Engineer: How does an antibody grip a surface where acidic and basic side chains sit beside exposed nonpolar ones? That is the problem at this site on a ThiS family protein from unclassified Chloroflexota.

Target: MNVLVEFAGISRVLTGVRDLPFSLEPGTSYRDLIRQLGTRFPALVGQVITPDGDALIPENKIALNGRRMIQESEMDTFPCEGDRLVLMSILAGG

Starting antibody Fv: VH: QVQLVESGGGVVQPGGSLRLSCAASGFTFSKATMHWVRQVPGKGLEWVAIIFDIGGLAYYADSVQGRFTISRDNSKKTLFLRMNSLRAEDTAVYYCAKDDEDTNTIAYWGQGTLVTVSS VL: DIQMTQSPSTLSASVGDRVTITCRASQGVRNEVAWYQQKPGKAPKLLIYKASSLQSGVPSRFSGSGSGTEFTLTITSLQPEDFATYYCQQEYTGTTFGQGTKVEIK

Modelled complex:
């Protein structure tokens, strides 16, 4: 299953890319995707992703298909083929 | 009580510019996803733009991409729509709208402000 | 863009009638469909979200159903206040409204 991950705010600076396609195994949740993002881009860990690697630091979010936020209660749910996911993160202070 | 009050509509010539404002109250504005939606009098609804609560991330309908800019001032609890290069087909009532955070569905609407583009 | 096509464009009905409005998406939108009511000179009012969930304060005579590409709004006993225009909206990929269905008194 393939999704497109876009990076906005500090996430774009930390990853150095605008977007990246991800090949996900069946049954990959948004929480699992957060873990994969932290593995692929270690600079996100501690800045956008929690040190444990399985959640977003407060104020950071995932947007689905330019329309809605993935709520904390939805993190153990699954994206679909062709979804566009934006890791929205706060811009660096000051 | 969620309240949304649009202002800044009026008559403008083709090719002109206008900025709409939406004063918001009754919710935490800085955490809200906000929209502009328009309606030609006697016609249907057309979504125009969305702005998310962080990152300045915004998306636009194809019909306005490159001409309109959605923005927000969280300290003033105000949503904006700057409209440039206006055309006759931009004539409409413009609604400010807010998502319900629990449902992620547009649930709250202002009463609208009329923009007329005519020579 | 995902197109939303409503049927019918206009519907004539009497108080007490059961009315059904259909909306078709050009692509699958899962259950990410909302329904709105709009009366002349007023802003739209949310009735149904997620295809079938009733918004708080909306009478139970309104119901929604469907998934994927075909969706239905039903009013089981039309009341005088229900004569209005109804819009479907997909919110799976961006936001797209249907063209509207006007429900008129017969």
């Amino acid at each position: 299953m393939n999704v497109l991950v876009e990076f906005a705010g500090i996430s774009r600076v930390l990853t150095g890319v605008r977007d990246l396609p991800f090949s996900l195994e069946p049954g990959t949740s948004y929480r699992d995707l957060i873990r994969q993002l932290g593995t692929r881009f270690p600079a996100l860990v501690g800045q956008v992703i929690t040190p444990d690697g399985d959640a977003l630091i407060p104020e950071n979010k995932i947007a689905l298909n330019g329309r809605r936020m993935i709520q904390e209660s939805e993190m153990d749910t699954f994206p679909c083929e062709g979804d566009r996911l934006v890791l929205m993160s706060i811009l660096a202070g000051g | 009580q969620v309240q949304l009050v649009e202002s800044g509509g009026g008559v403008v010539q083709p090719g002109g510019s206008l900025r709409l404002s939406c004063a918001a109250s009754g919710f935490t504005f800085s955490k809200a996803t906000m929209h502009w939606v328009r309606q030609v009098p006697g016609k249907g609804l057309e979504w125009v733009a969305i702005i998310f609560d962080i990152g300045g991330l915004a998306y636009y309908a194809d019909s306005v991409q490159g001409r309109f800019t959605i923005s927000r001032d969280n300290s003033k609890k105000t949503l904006f729509l700057r409209m440039n290069s206006l055309r006759a087909e931009d004539t409409a009532v413009y609604y400010c709208a807010k998502d319900d955070e629990d449902t992620n569905t547009i649930a709250y609407w202002g009463q609208g402000t009329l923009v007329t583009v005519s020579s | 863009d995902i197109q939303m096509t409503q049927s019918p464009s206009t519907l004539s009905a009497s108080v007490g009638d059961r009315v059904t409005i259909t909306c078709r998406a050009s692509q699958g939108v899962r259950n990410e469909v909302a329904w709105y009511q709009q009366k002349p000179g007023k802003a739209p009012k949310l009735l149904i979200y997620k295809a079938s969930s009733l918004q708080s304060g909306v009478p139970s005579r309104f119901s929604g159903s469907g998934s994927g590409t075909e969706f239905t709004l039903t009013i089981t006993s039309l009341q005088p206040e229900d004569f209005a225009t109804y819009y479907c909206q997909q919110e799976y990929t961006g936001t797209t409204f249907g063209q509207g269905t006007k429900v008129e008194i017969k």

Analyst: The structures and every shift in binding are computed, with no measurement to confirm them. Numbering runs sequentially along each chain. Antibody residues are marked heavy or light, and the rest belong to the target. Each mutant is compared with the baseline, the best design so far.

Engineer: Heavy F52, in CDR-H2, rests against A63, G66, R67, M69 and M88. What does heavy F52L do?

Analyst: It gives a poorer predicted binder with no reliable pose. Leucine probably cannot cover this patch as a broad aromatic ring does.

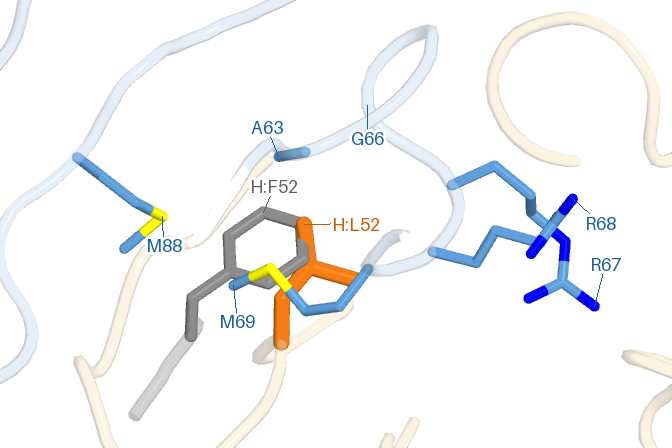
Heavy F52L, with the old side chain gray, the new one orange, and target residues including R67, M69 and M88 blue. Throughout, dashed lines are the polar contacts of just the one model drawn; the discussion ignores those that don't recur across predictions.

Engineer: Heavy D99 forms a salt bridge with R67, and light Y92 hydrogen-bonds to D83. What about heavy F52K and D99F with light Y92F?

Analyst: That mutant is far less likely to bind, by the model, and its placement is uncertain. Losing the ring, the charge or the hydroxyl could each contribute.

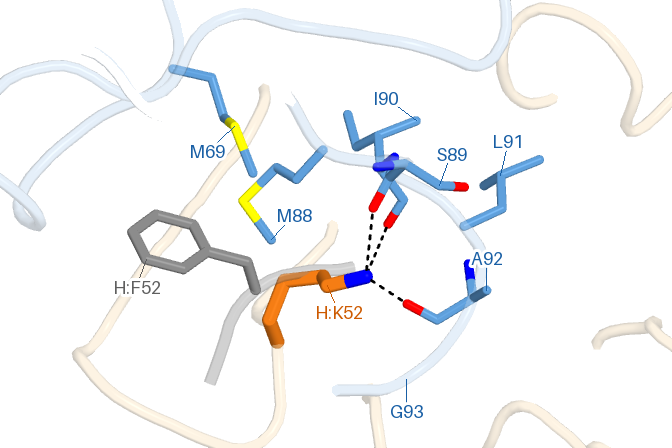
Heavy F52K, shown with target M69, M88 and S89.

Engineer: And light Y92F alone, in CDR-L3 opposite D83?

Analyst: It is predicted to be very harmful. No dependable pose emerges, but only the hydroxyl is removed, which suggests that the bond to D83 matters.

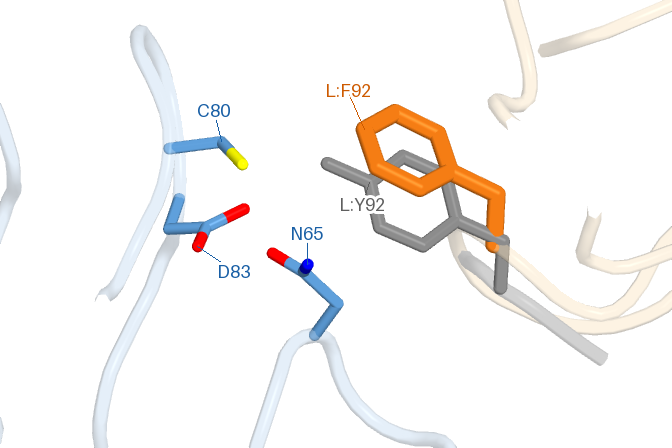
Light Y92F, shown with target N65, C80 and D83.

Engineer: Nearby, light G94 and target N65 share a backbone hydrogen bond. What about light Y92R with G94K?

Analyst: This is a far better predicted binder and becomes the baseline. Light R92 forms a salt bridge with D83, and light K94 keeps the backbone bond. Light K50 no longer sits near the like-charged R68, although heavy F52 loses M88 and light T95 loses R67. The new charge pair plausibly helps, but neither mutation is isolated.

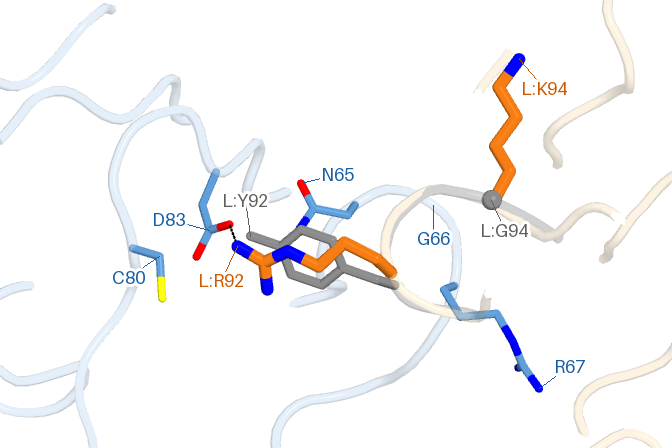
Light Y92R and G94K, with target N65, G66 and D83.

Engineer: Heavy I106, in CDR-H3, grazes R67. Suppose heavy I106T accompanies light K94R, at the backbone link to N65?

Analyst: The pair is predicted to be harmful. Heavy T106 hydrogen-bonds to R67, and bonds to Q71 and F78 appear elsewhere, but light R94 only brushes N65. Losing that link may outweigh the gains.

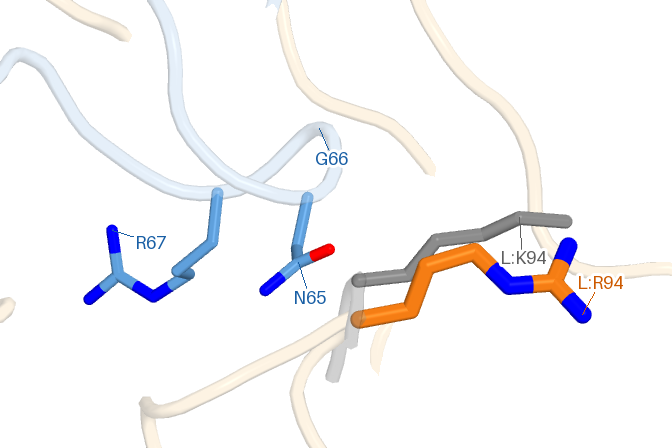
Light K94R, with target N65, G66 and R67.

Engineer: Heavy F52 now covers G66 through M69, heavy I54 touches M88 and I90, and heavy N104 lies against R68 with a backbone bond to R67. What about heavy F52H, I54G and N104V?

Analyst: Binding is far less likely, by the model, which finds no convincing pose. Reduced nonpolar contact from CDR-H2 is one possible cause.

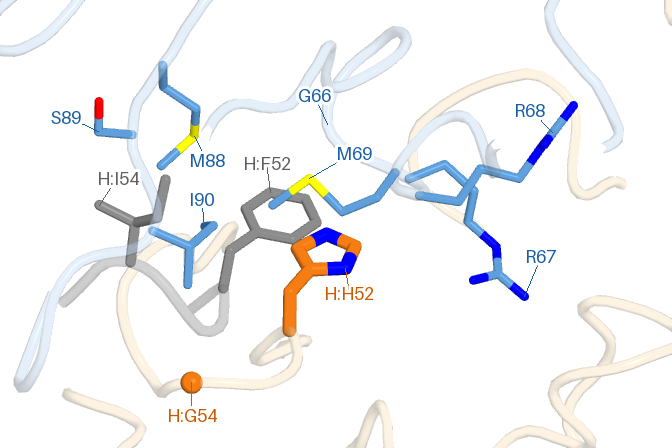
Heavy F52H and I54G, with target M69, M88 and I90.

Engineer: Heavy I50 leans on R67, and light R30 on C80. How do heavy I50L and light R30S fare?

Analyst: They are predicted to be harmless but bring no gain, so the baseline stays. Heavy L50 still meets R67, while light S30 has no lasting contact, suggesting that touching C80 is dispensable.

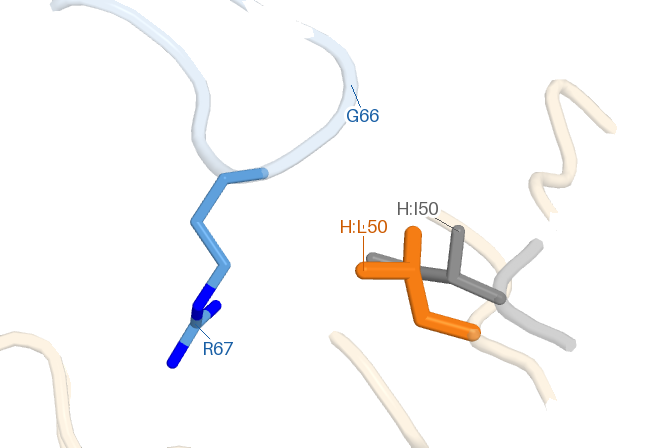
Heavy I50L, with target G66 and R67.

Engineer: Heavy Y59 sits against G66, and light R92 pairs with D83. What if both become amides, through heavy Y59N and light R92Q?

Analyst: The result is a far poorer predicted binder, without a trustworthy pose. Glutamine cannot form a salt bridge and asparagine offers less surface, so either could be responsible.

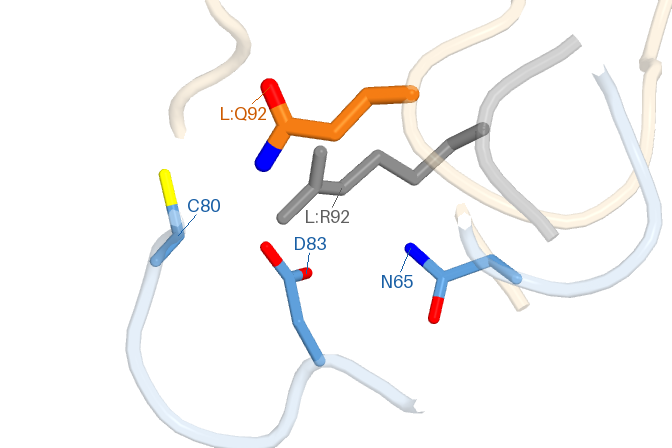
Light R92Q, with target N65, C80 and D83.

Engineer: Heavy L57 contacts V86 and M88. What about heavy L57S with heavy D99G, at the salt bridge to R67?

Analyst: Together they are predicted to be very harmful. The pose is unresolved, perhaps because a nonpolar contact and a charge pair disappear at once.

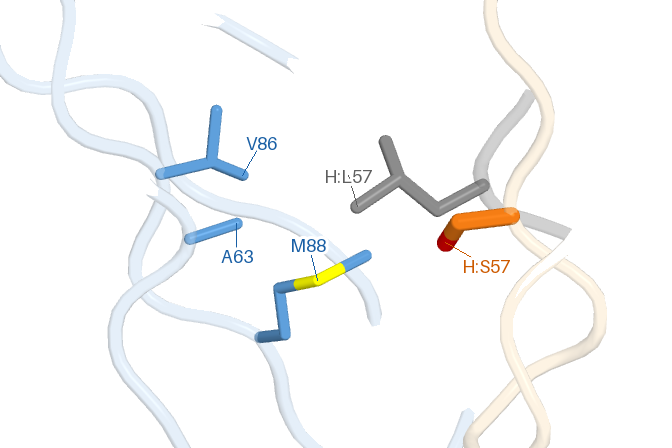
Heavy L57S, with target A63, V86 and M88.

Engineer: Back at the contacts with G66 and D83, what do heavy Y59G and light R92K do?

Analyst: By the model, this mutant is far less likely to bind and cannot be placed reliably. Keeping the positive charge is not enough here. The missing ring or lysine's shorter reach might explain it.

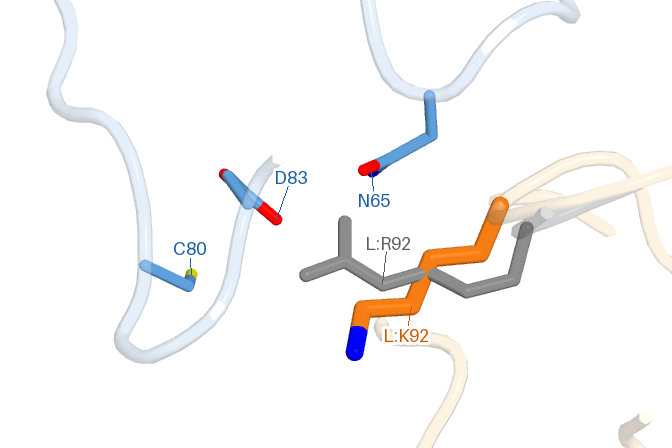
Light R92K, with target N65, C80 and D83.

Engineer: Suppose light R92Y and K94G restore the starting residues facing D83 and N65, alongside heavy N104G beside R67 and R68?

Analyst: That makes a poorer predicted binder. Both backbone bonds survive and heavy F52 regains A63 and M88, but heavy G104 loses R68. The D83 salt bridge reverts to a hydrogen bond, and light K50 approaches R68 again, so worse charge matching may contribute.

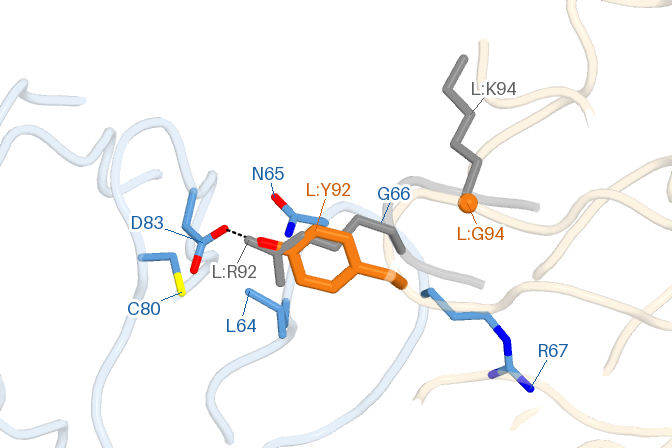
Light R92Y and K94G, with target N65, G66 and D83.

Engineer: Light E91 lies along R67 and forms a salt bridge with it. What about light E91L and K94G, plus heavy I54Y at the contact with M88 and I90?

Analyst: The combination is predicted to be harmful. Heavy Y54 moves to K61 and M69, heavy N104 loses R68, and light G94 keeps its bond to N65. Light L91 touches R67 without balancing its charge, a plausible cost.

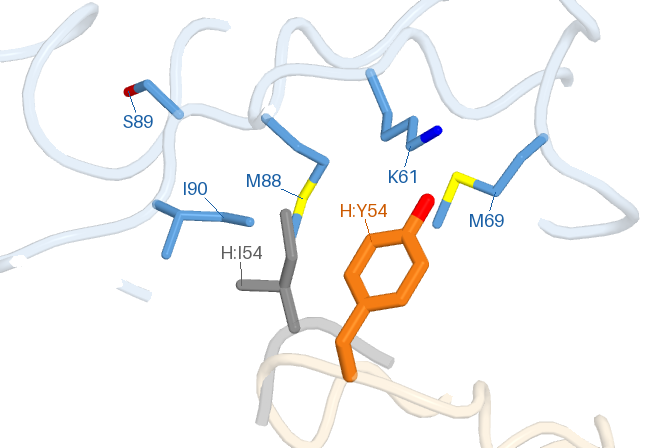
Heavy I54Y, with target K61, M69, M88 and I90.

Engineer: Heavy G56, in CDR-H2, has no consistent target contact. What happens with heavy G56Y?

Analyst: It is predicted to be helpful and joins the baseline. The tyrosine lies against A8, G9, S89 and L91, hydrogen-bonding to the backbones of G9 and S89, while heavy F52 recovers A63 and M88. A ring with a polar tip seems to suit this previously unused surface.

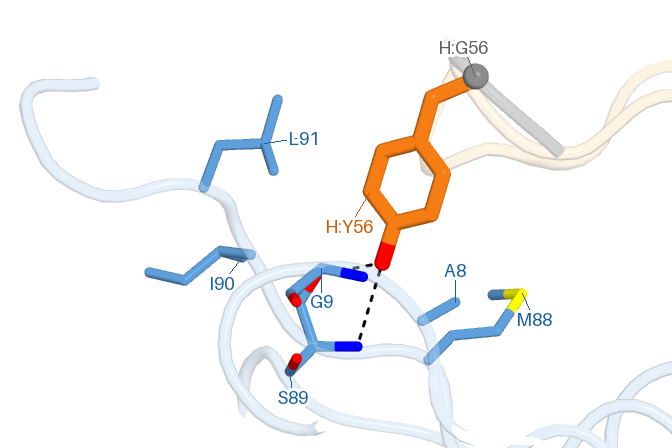
Heavy G56Y, with target A8, G9, S89 and L91.

Engineer: Heavy L57 rests on V86 and M88, while light T93 skims N65. How about heavy L57Y with light T93K?

Analyst: This mutant is less likely to bind, by the model. Light K93 settles against N65, and heavy Y57 meets A8 and M88 and bonds to the S89 backbone. However, heavy Y56 loses A8 and its bond to G9, so the neighbouring rings may compete.

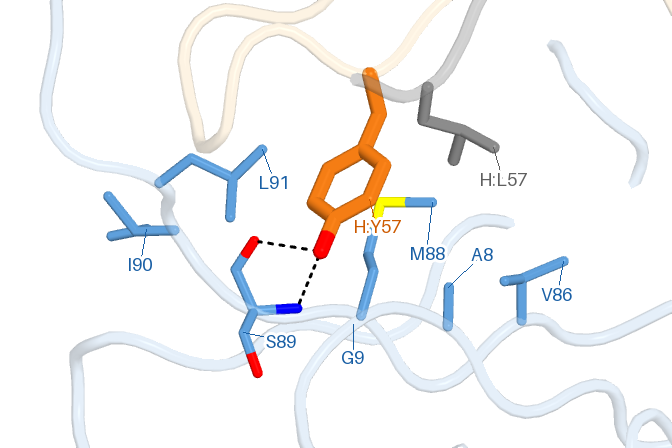
Heavy L57Y, with target A8, V86, M88 and S89.

Engineer: Heavy A58 makes no regular contact. What if heavy A58P accompanies that same pair, heavy L57Y and light T93K?

Analyst: The mutant is a better predicted binder, and all three mutations enter the baseline. Heavy Y57 hydrogen-bonds to E6 and covers E6, A8, V86 and M88, while light K93 meets N65. Heavy I54 gains K61 and M69, though heavy Y56 loses G9. Proline is the only difference from the previous mutant, yet has no stable contact itself. Its restricted backbone probably shapes the loop to accommodate both tyrosines.

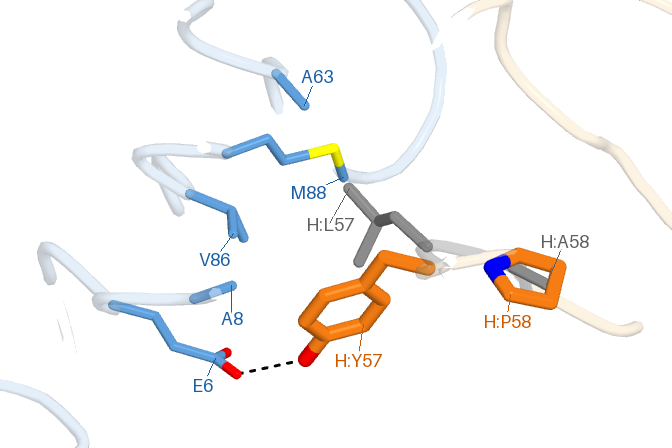
Heavy L57Y and A58P, with target E6, A8, V86 and M88.

Engineer: What does heavy Y57V do at that patch around E6 and M88?

Analyst: It is predicted to be very harmful. Valine scarcely reaches A8 and M88, heavy I54 loses M69, and heavy Y56 loses L91 and its bond to S89. The larger residue apparently supports its neighbours too.

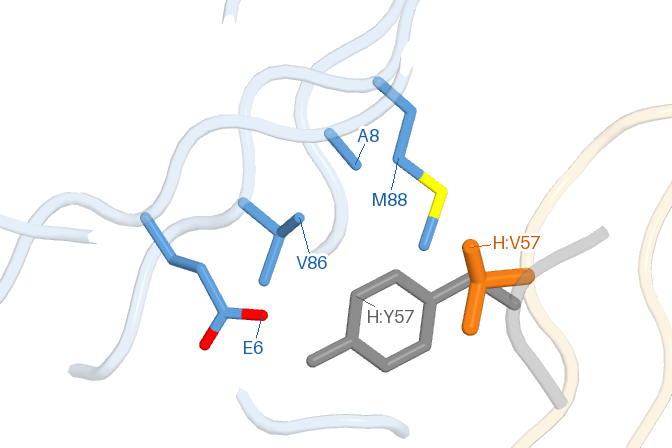
Heavy Y57V, with target E6, A8, V86 and M88.

Engineer: Heavy I54 touches K61, M69 and M88, heavy Y57 bonds to E6, and light E91 pairs with R67. What about heavy I54S and Y57R with light E91G?

Analyst: A far poorer predicted binder results, and the pose shifts. Heavy R57 forms a salt bridge with E6 and touches M88, but heavy S54 only grazes I90, and light G91 hardly meets R67. The new charge pair probably cannot repay those losses.

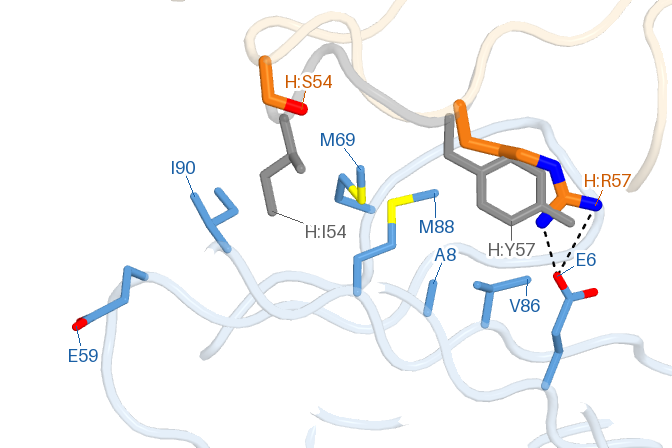
Heavy Y57R and I54S, with target E6, M69, M88 and I90.

Engineer: Heavy D53 forms a salt bridge with K61, and heavy Y56 covers A8, M88, S89 and L91. What about heavy D53E and Y56S, plus heavy Y57F opposite E6?

Analyst: Binding is less likely, by the model, so the baseline stands. Heavy E53 loses the salt bridge, and heavy S56 merely brushes I90. Heavy F57 contacts A8, G9, M88 and I90 but has no hydroxyl for E6. Any of these losses could matter.

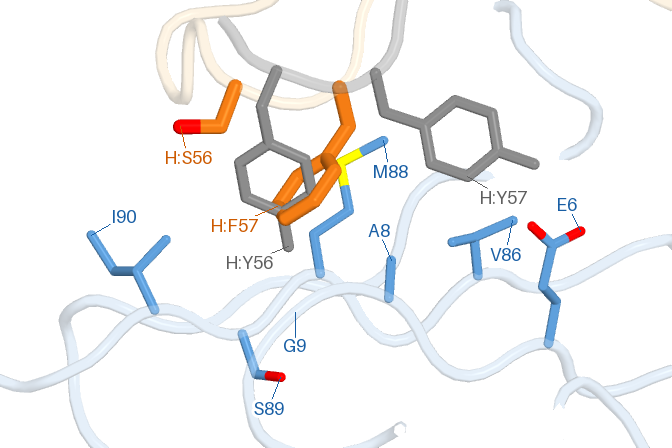
Heavy Y57F and Y56S, with target E6, A8, M88 and I90.

Engineer: Which design comes out best overall?

Analyst: The one carrying heavy G56Y, L57Y and A58P with light Y92R, T93K and G94K. It is a far better predicted binder than the start, with a confidently modelled interface.

Its sequence: VH: QVQLVESGGGVVQPGGSLRLSCAASGFTFSKATMHWVRQVPGKGLEWVAIIFDIGYYPYYADSVQGRFTISRDNSKKTLFLRMNSLRAEDTAVYYCAKDDEDTNTIAYWGQGTLVTVSS VL: DIQMTQSPSTLSASVGDRVTITCRASQGVRNEVAWYQQKPGKAPKLLIYKASSLQSGVPSRFSGSGSGTEFTLTITSLQPEDFATYYCQQERKKTTFGQGTKVEIK

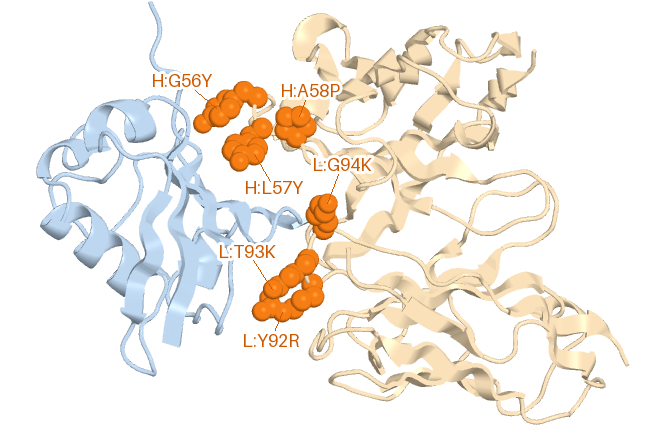
The whole final complex, with the target pale blue, the binder pale orange, and side chains that differ from the start as orange spheres.

Engineer: So what does this target want from a binder?

Analyst: The predictions favor large CDR-H2 side chains over A8, M69, V86 and M88: phenylalanine at heavy 52, isoleucine at heavy 54, and tyrosines at heavy 56 and 57, supported by proline at heavy 58.

Around that patch, they favor complementary charges, with heavy D53 facing K61, heavy D99 and light E91 facing R67, and light R92 facing D83. They also favor keeping heavy Y59 against G66 and the backbone bonds from heavy N104 to R67 and light K94 to N65. The evidence for these surrounding contacts comes mostly from combined mutations.

The predictions argue against shrinking the aromatic residues, leaving D83 without a polar partner, stripping the acids from around R67, or pairing the two tyrosines without the adjacent proline.